Designing a minibinder against chloroplastic adenylate kinase 1

This site asks a binder to cover exposed hydrocarbon while accommodating nearby arginines, whose charges are costly to bury without a partner. It belongs to chloroplastic adenylate kinase 1 from flowering plants (Mesangiospermae), and the binder is a helical protein of 85 residues. All structures and binding outcomes here come from a prediction model, and none has been measured.

Target sequence: MARLVRVARSSSLFGFGNRFYSTSAEASHASSPSPFLHGGGASRVAPKDRNVQWVFLGCPGVGKGTYASRLSTLLGVPHIATGDLVREELASSGPLSQKLSEIVNQGKLVSDEIIVDLLSKRLEAGEARGESGFILDGFPRTMRQAEILGDVTDIDLVVNLKLPEEVLVDKCLGRRTCSQCGKGFNVAHINLKGENGRPGISMDPLLPPHQCMSKLVTRADDTEEVVKARLRIYNETSQPLEEYYRTKGKLMEFDLPGGIPESWPRLLEALRLDDYEEKQSVAA

Starting binder: MDEELRRALEELRDLRPGGLPDPAFRNLKLALIFAALRDREEFDEEVDRAREVLRRAGDSPEARRVAERAAEIMRRVREKYFGDL

Co-folded model of the target and the binder:
């Protein structure tokens, strides 16, 4: 009974949101307080007992899906990518599949309500199966979408993953896909020196196995100019969204110090999850 | 009414008899839906998946023509929905 009510609520009286946000000055990427802790010295809450209704934000090239997926596994909540909801609905001929098809068959304008309907359907099904939270990826992307999302569910934390623009450009230009197996790789080698109090950033390439090396292809029309324009547009559209969540005390800004091996432990520390990950690593 | 998506879908359907494989057509239709949803990242992903399917379909002049025509269609859609916005 109580679990079904929780999925449909637009807000929570749990109180996490108003105590989890602190003003970050020139501080490091991990200055925000953890949303899972109240007051100093409190016991850590086990990952499965945490209130996890999270959103991941980040520019193209930042790798947010990878971090969201790792946290989904650690926290025992689904990683919901709204693009996958669209794909699944069309593949299964579900009840919204006709409405989605009409967008292209008839050139109808689309409202954000269709994505919210897909998300609501997924969240209701998940609650019925006993899911206790989620991590959203790919939605919201605008202020209006964030407002509509707030009418459907109560978001506890928004994690905004950040990298310097020149690193994002190099990551975007370094993307490769194997034309034979379809897997993605990245040939960029990042070695950005520290400046103005920012630490340096180093990231190794994600190179393919030998059989894929001669079959790598780049995305068509990916030039530095096009990528920079895309990043500028992302930043312009995301600023109001980030400010919306910041004023609600729900935004955690995280400057990635490097690639996944370097950034993952630091992200866990910022989320107050580092002790739990250590125990899982020892058990393996 | 957005006639560009309807026109693009019709043009893609016209490529099916000429050799556009069904999996590639499904990816491109998804890309058109993501364009309407203003989801640049998912749009690009589906176009990339379709391009991969087309590459596996072979190198015949017909296969190349189908791949080039599909790319032209999707470039036009990308410009309209993700140009400077």
């Amino acid at each position: 009974m109580a679990r079904l009510v929780r999925v449909a609520r637009s807000s929570s009286l749990f109180g996490f949101g108003n105590r989890f946000y602190s003003t970050s000055a020139e501080a490091s990427h991990a200055s925000s307080p953890s949303p899972f802790l109240h007051g100093g010295g409190a016991s850590r809450v086990a990952p499965k007992d945490r209130n996890v209704q999270w959103v991941f934000l980040g520019c193209p090239g930042v790798g947010k899906g990878t971090y969201a997926s790792r946290l989904s596994t650690l926290l025992g909540v689904p990683h919901i990518a709204t693009g996958d909801l669209v794909r699944e609905e069309l593949a299964s001929s579900g009840p919204l599949s006709q409405k989605l098809s009409e967008i292209v068959n008839q050139g109808k304008l689309v409202s954000d309500e269709i994505i919210v309907d897909l998300l609501s359907k997924r969240l209701e099904a998940g609650e019925a199966r006993g899911e206790s939270g989620f991590i959203l990826d790919g939605f919201p992307r605008t202020m209006r979408q964030a407002e509509i999302l707030g009418d459907v569910t109560d978001i506890d934390l928004v994690v905004n993953l950040k990298l310097p623009e020149e690193v994002l450009v190099d990551k975007c230009l370094g993307r490769r896909t194997c034309s034979q197996c379809g897997k993605g790789f990245n040939v960029a080698h990042i070695n950005l020196k520290g400046e103005n109090g920012r630490p340096g950033i180093s990231m190794d390439p994600l190179l393919p196995p030998h059989q894929c090396m001669s079959k790598l292809v780049t995305r068509a029309d990916d030039t530095e100019e096009v990528v920079k324009a895309r990043l500028r547009i992302y930043n312009e559209t995301s600023q109001p969204l980030e400010e919306y969540y910041r004023t609600k005390g729900k935004l955690m800004e995280f400057d990635l110090p490097g690639g996944i091996p370097e950034s993952w432990p630091r992200l866990l520390e910022a989320l107050r999850l580092d002790d739990y990950e250590e125990k899982q690593s020892v058990a393996a | 009414m957005d006639e560009e998506l309807r026109r693009a879908l019709e043009e893609l359907r016209d490529l099916r008899p000429g050799g556009l494989p069904d999996p590639a057509f499904r990816n491109l239709k998804l890309a058109l839906i993501f364009a309407a949803l203003r989801d640049r990242e998912e749009f690009d992903e589906e176009v990339d998946r379709a391009r991969e399917v087309l590459r596996r379909a072979g190198d015949s002049p017909e296969a190349r023509r189908v791949a080039e025509r599909a790319a032209e269609i999707m470039r036009r859609v990308r410009e309209k929905y993700f140009g400077d916005l």

At the outset, binder helices 1 and 2 meet around the target's Val104. Helix 2 continues across the target's Leu90, Val86 and Val110, while helix 3 presents acidic side chains to its Arg87, Arg219 and Arg230. Each design mutates the baseline, meaning the best binder so far, and is compared with it.

1. The binder receives Phe34Arg, Arg55Glu and Arg56Ala. Phe34, in helix 2, rests on the target's Gly83, Val86 and Arg87, while the two helix 3 arginines only graze the region around target Ser179. The calculation strongly disfavors this design and finds no reliable binding mode. Phe34Arg is a likely culprit, since it replaces a well-packed ring with a positive charge beside target Arg87, but the mutations are not separated here. The starting binder remains the baseline.

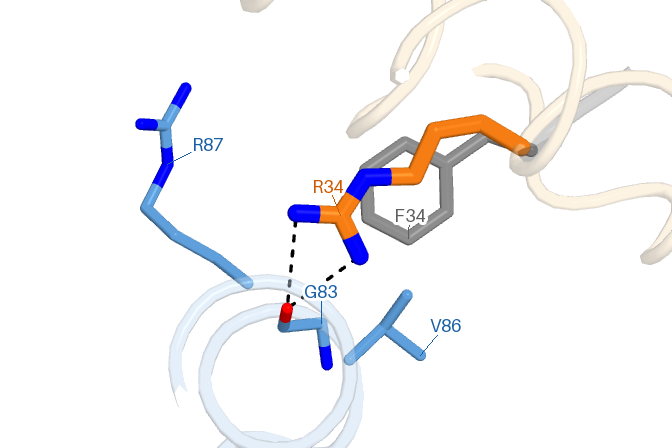
Phe34Arg beside target Gly83, Val86 and Arg87, with the old side chain in gray, the new one in orange and target residues in blue. These views use one predicted model apiece and draw its polar contacts as dashes; a bond that most other predictions lack is treated as absent in the text.

2. Leu5Met alters a helix 1 residue lying against target Val104, and Ala36Leu enlarges a helix 2 residue that just brushes target Ile103 and Val110. The pair is predicted to destabilize the complex and is dropped. Met5 shifts to target Gly107, and Leu36 reaches target Val104, Lys108, Leu109 and Val110, while binder Lys29 loses Val104. The leucine may be gaining its contacts by displacing its neighbors.

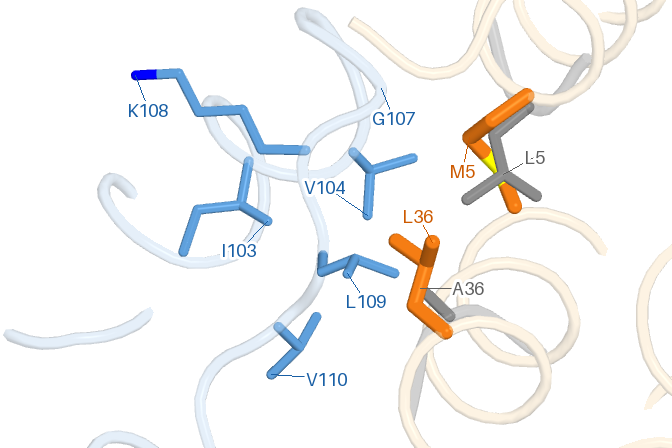
Ala36Leu and Leu5Met with target Ile103, Val104 and Gly107 through Val110.

3. Leu5Val, on its own, shortens the side chain that helix 1 places on target Val104. It is expected to reduce affinity, so Leu5 stays. Val5 still touches Val104, and the contacts alone do not explain the loss. Valine's shorter reach and lower helix propensity are both plausible causes.

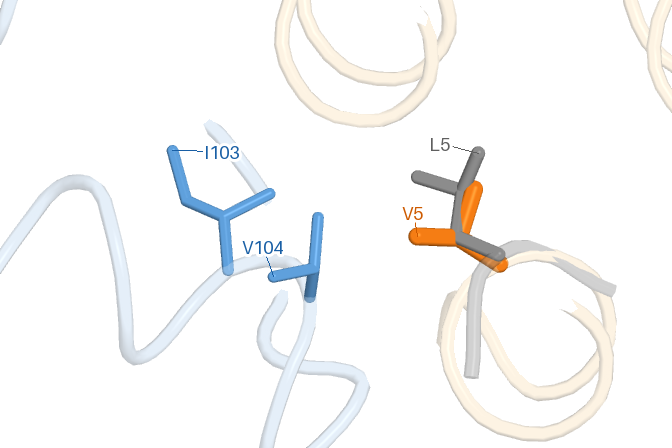
Leu5Val near target Ile103 and Val104.

4. Asp2Glu lengthens an acid at the start of helix 1 that skims target Gly107 and Leu109. It comes with Ala36Leu, at the alanine near target Ile103 and Val110. The combination is computed to be highly unfavorable, and the baseline stands. Glu2 now lies along target Gly107, Lys108 and Leu109, and Leu36 meets Leu109, but binder Leu5 leaves Val104 and binder Ile33 leaves Leu100. Contacts at the rim seem to come at the expense of the hydrophobic center.

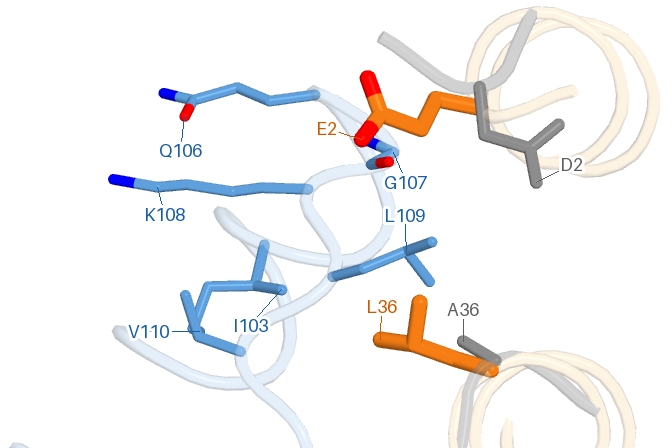
Asp2Glu and Ala36Leu with target Ile103 and Gln106 through Val110.

5. Met1Arg, Leu32Gln and Glu46Arg are made together. Met1 sits lightly by target Gln106, Gly107 and Leu109, Leu32 in helix 2 contacts target Val104, and Glu46 in helix 3 forms a salt bridge with target Arg87. The design is predicted to destabilize the complex severely, leaving no trustworthy pose, and is discarded. A polar amide facing Val104 and a positive charge facing Arg87 could each be harmful, though their shares cannot be assigned.

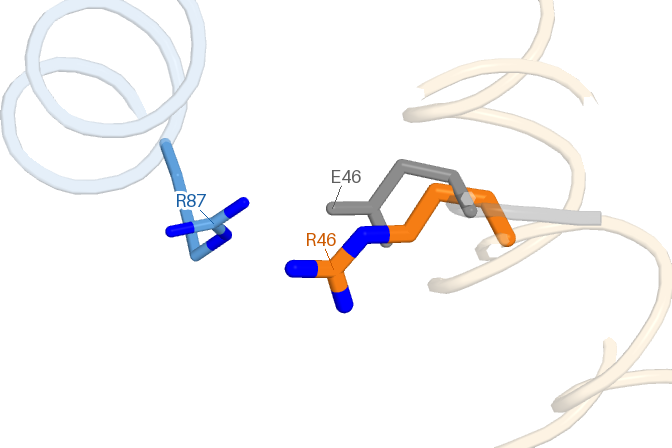
Glu46Arg opposite target Arg87.

6. Asp39Glu and Asp44Glu each add a methylene while keeping the charge. Asp39, in the loop after helix 2, pairs with target Arg141, and Asp44 in helix 3 bridges target Arg219 and Arg230. The calculation disfavors the pair, and both aspartates are retained. Glu39 keeps its salt bridge, but Glu44 loses both ion pairs and approaches target Asp221. Binder Glu41 and Glu45 gain salt bridges, while binder Leu30 loses target Leu90. Reach apparently matters as well as charge, with the longer acid at 44 perhaps overshooting its partners.

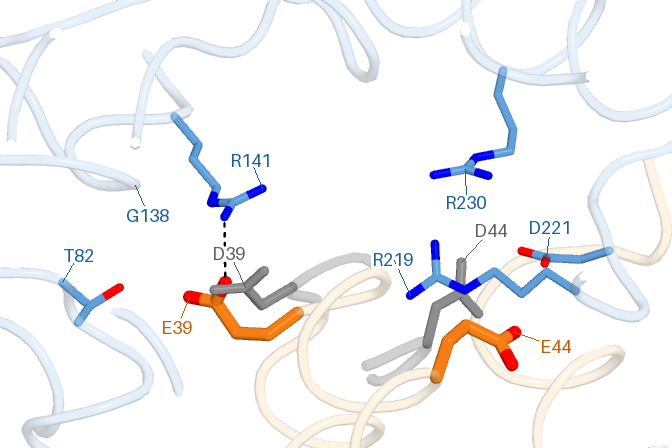
Asp44Glu and Asp39Glu among target Arg141, Arg219, Asp221 and Arg230.

7. Arg6His changes a helix 1 residue lying on target Asn105 and Gln106, and Phe34Leu changes the ring on target Gly83, Val86 and Arg87. A large drop in affinity is expected, and neither is kept. His6 hydrogen bonds to the backbone of target Val104 and Asn105, but Leu34 retains only a glancing contact with Gly83. Binder Leu30 also loses Leu90, and binder Leu37 loses its backbone hydrogen bond to Arg141. Together with design 1, this suggests that the broad aromatic face helps seat helix 2, although position 34 is not changed alone in either.

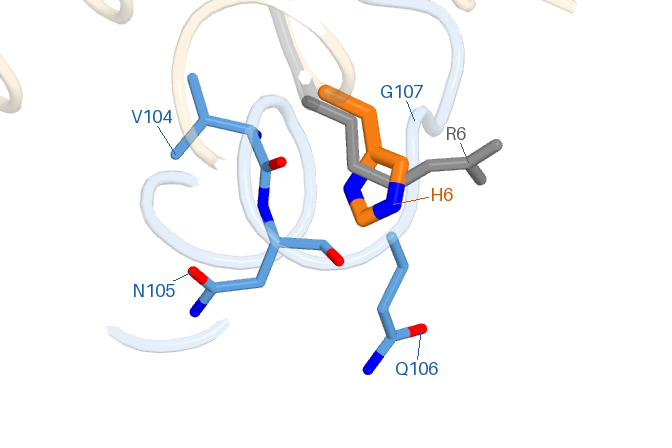
Arg6His alongside target Val104, Asn105, Gln106 and Gly107.

8. Ala36Leu is now made alone, replacing the methyl group near target Ile103 and Val110. It is strongly disfavored by the calculation, so alanine stays. Leu36 makes only marginal contact with target Ile103, Ser111 and Ile114, while binder Arg6 loses its packing on Gln106 and binder Lys29 loses Val104. In every design containing it, the leucine settles differently and some existing packing disappears, which suggests that helix 2 passes too close to the target here for a bulky group.

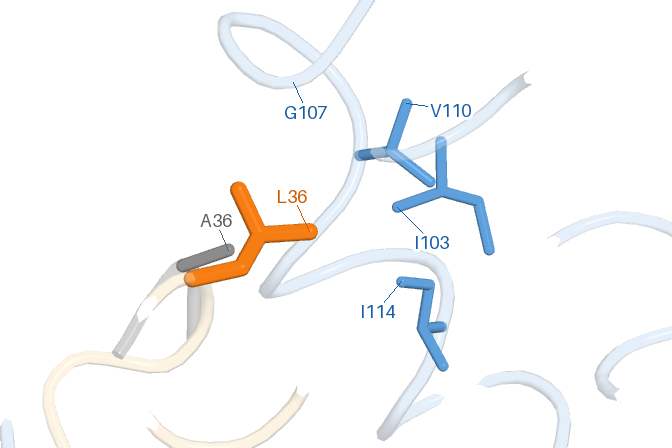
Ala36Leu with target Ile103, Gly107, Val110 and Ile114.

9. Arg56Ala, by itself, trims a helix 3 side chain at the fringe of target Ser179 and Gln180. Predicted affinity is essentially unchanged, and the baseline keeps its arginine. Ala56 has no persistent target contact, so this position seems to contribute little in the starting binder. The collapse in design 1 therefore probably arises from the other mutations there.

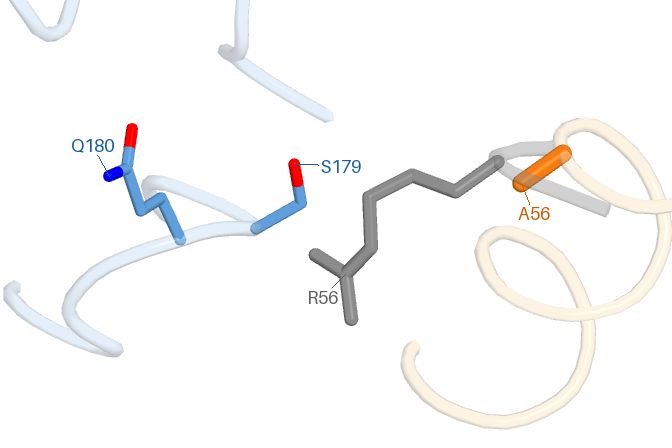
Arg56Ala near target Ser179 and Gln180.

10. Arg40Asp and Glu41Gln alter the start of helix 3, where Arg40 lies against the like-charged target Arg230 and Glu41 pairs with target Lys64. The pair is computed to be about neutral and is not adopted. Asp40 forms no lasting contact with the target, Gln41 rests on target Pro60, and binder Arg78 loses its salt bridge to Asp221. Relief of repulsion may offset the lost interactions, or these contacts may simply matter little.

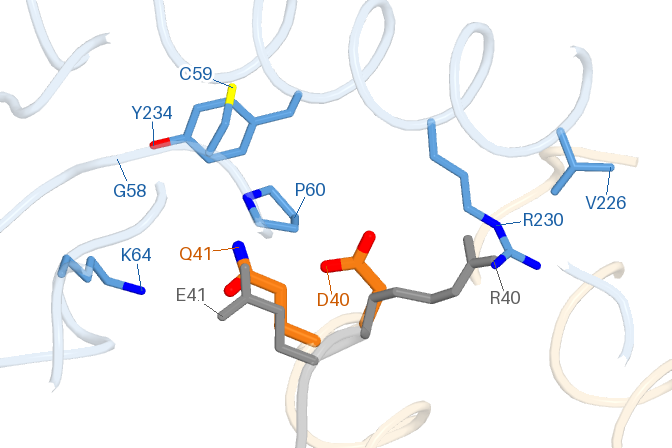
Glu41Gln and Arg40Asp near target Pro60, Lys64 and Arg230.

11. Leu5Met is paired with Lys29Phe in helix 2, and both original side chains touch target Val104. This design is predicted to stabilize the complex and becomes the baseline. Met5 stays on Val104, and Phe29 covers both Val104 and target Ser101. Elsewhere, binder Glu45 pairs with Arg219 and binder Leu85 meets Ile233, while binder Arg6 loses its packing on Asn105. A ring plausibly suits this largely nonpolar surface better than a lysine does, but the gain belongs to the two mutations together.

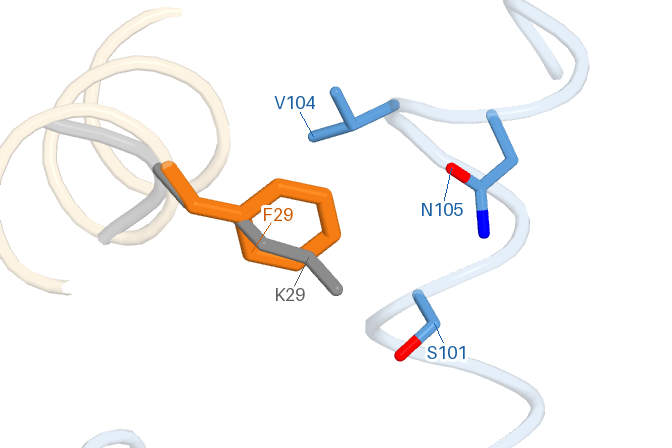
Lys29Phe beside target Ser101, Val104 and Asn105.

12. Leu9Trp, Arg56Ala and Leu85Phe are added to this baseline. Leu9 in helix 1 contacts target Val104 and Asn105, Arg56 now hydrogen bonds to the backbone of target Gln180, and the C-terminal Leu85 lies on target Ala229 and Ile233. The set is computed to be very unfavorable and is not carried forward. Trp9 keeps only Val104, Phe85 keeps only Ala229, and Ala56 loses touch with the target. Binder Arg13 also loses its hydrogen bond to Asn105, and binder Arg6 its packing on Gln106. The tryptophan may be crowding helix 1 out of position, though the other mutations could contribute.

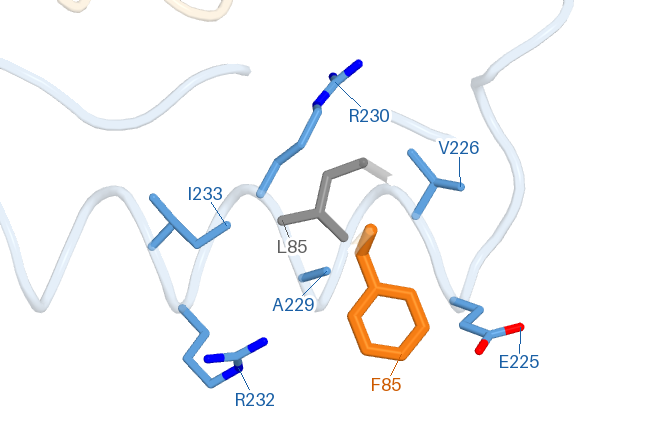
Leu85Phe with target Val226, Ala229, Arg230 and Ile233.

13. Glu52Leu is a single mutation in helix 3, where the glutamate rests on target Ser179 without a salt bridge. It is expected to enhance affinity and joins the baseline. Leu52 contacts target Thr177 as well as Ser179. Nearby, binder Arg51 hydrogen bonds to the backbone of Thr218, binder Arg55 settles on Val217, and binder Asp44 is no longer close to Asp221. Removing an unpaired charge probably lets this part of the helix lie closer to the target.

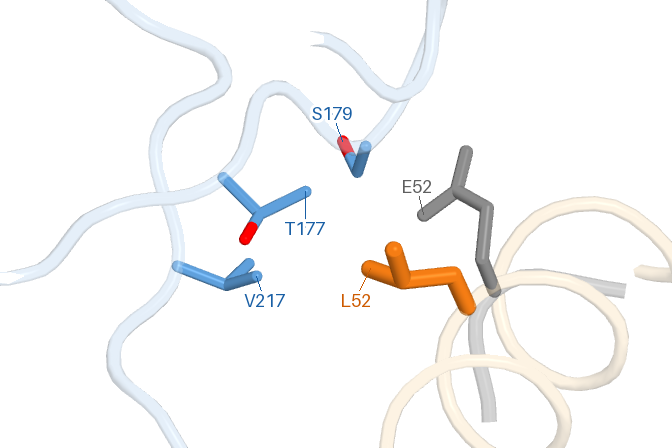
Glu52Leu next to target Thr177, Ser179 and Val217.

14. Asp2Glu, Leu37Met and Glu42Asp are combined. Asp2 now touches target Gly107. Leu37, in helix 2, lies on target Val110 and Ile115 and makes a backbone hydrogen bond to Arg141, while Glu42 in helix 3 contacts target Gly83 and pairs with Arg87. The calculation favors this design, which becomes the baseline. Met37 preserves the leucine's contacts and adds target Val86, Glu2 stays on Gly107, and Asp42 keeps the salt bridge but leaves Gly83. Binder Ala36 now meets Leu109 and forms a main-chain hydrogen bond with Val110, and binder Arg6 bonds to the backbone of Gln106. Flexible methionine may let helix 2 seat more closely, although no mutation is isolated. The presence of Asp2Glu here also suggests that Ala36Leu is the main liability in design 4.

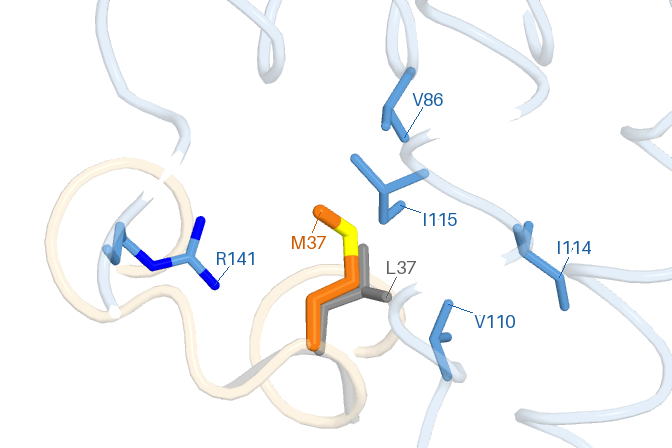
Leu37Met among target Val86, Val110, Ile115 and Arg141.

The best binder overall is design 14, carrying Asp2Glu, Leu5Met, Lys29Phe, Leu37Met, Glu42Asp and Glu52Leu. The calculation favors it over the start by a wide margin and predicts its interface with confidence.

Final binder: MEEEMRRALEELRDLRPGGLPDPAFRNLFLALIFAAMRDREDFDEEVDRARLVLRRAGDSPEARRVAERAAEIMRRVREKYFGDL

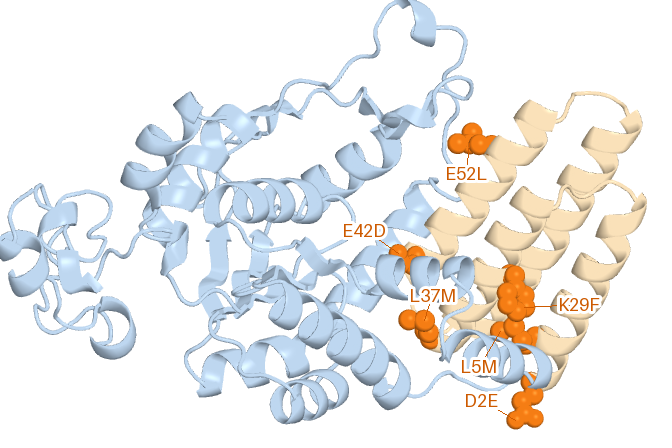
The whole final complex, with the target in pale blue, the binder in pale orange and side chains that differ from the start as orange spheres.

Against this target, the predictions favor close-fitting nonpolar side chains on helices 1 and 2. Binder Met5, Leu9, Phe29, Leu32 and Ile33 surround target Val104, with Phe29, Leu30 and Ile33 covering Leu90. An aromatic ring at 34 lies over target Gly83, Val86 and Arg87, and methionine at 37 reaches Val86, Val110 and Ile115. The clearest single-position evidence favors a small residue at 36, more length than valine offers at 5, and leucine over glutamate at 52.

Around this core, the favored designs place binder Asp39 against target Arg141, Asp42 and Glu46 against Arg87, and Asp44 against Arg230, while binder Arg6 and Arg13 hydrogen bond to Gln106 and Asn105. Positions 40, 41 and 56 appear more tolerant in the starting binder. The predictions argue most directly against leucine at 36 and valine at 5. From combined mutations, they also caution against tryptophan at 9, a polar residue at 32, loss of the ring at 34, longer acids at 39 and 44, and added positive charge facing target Arg87.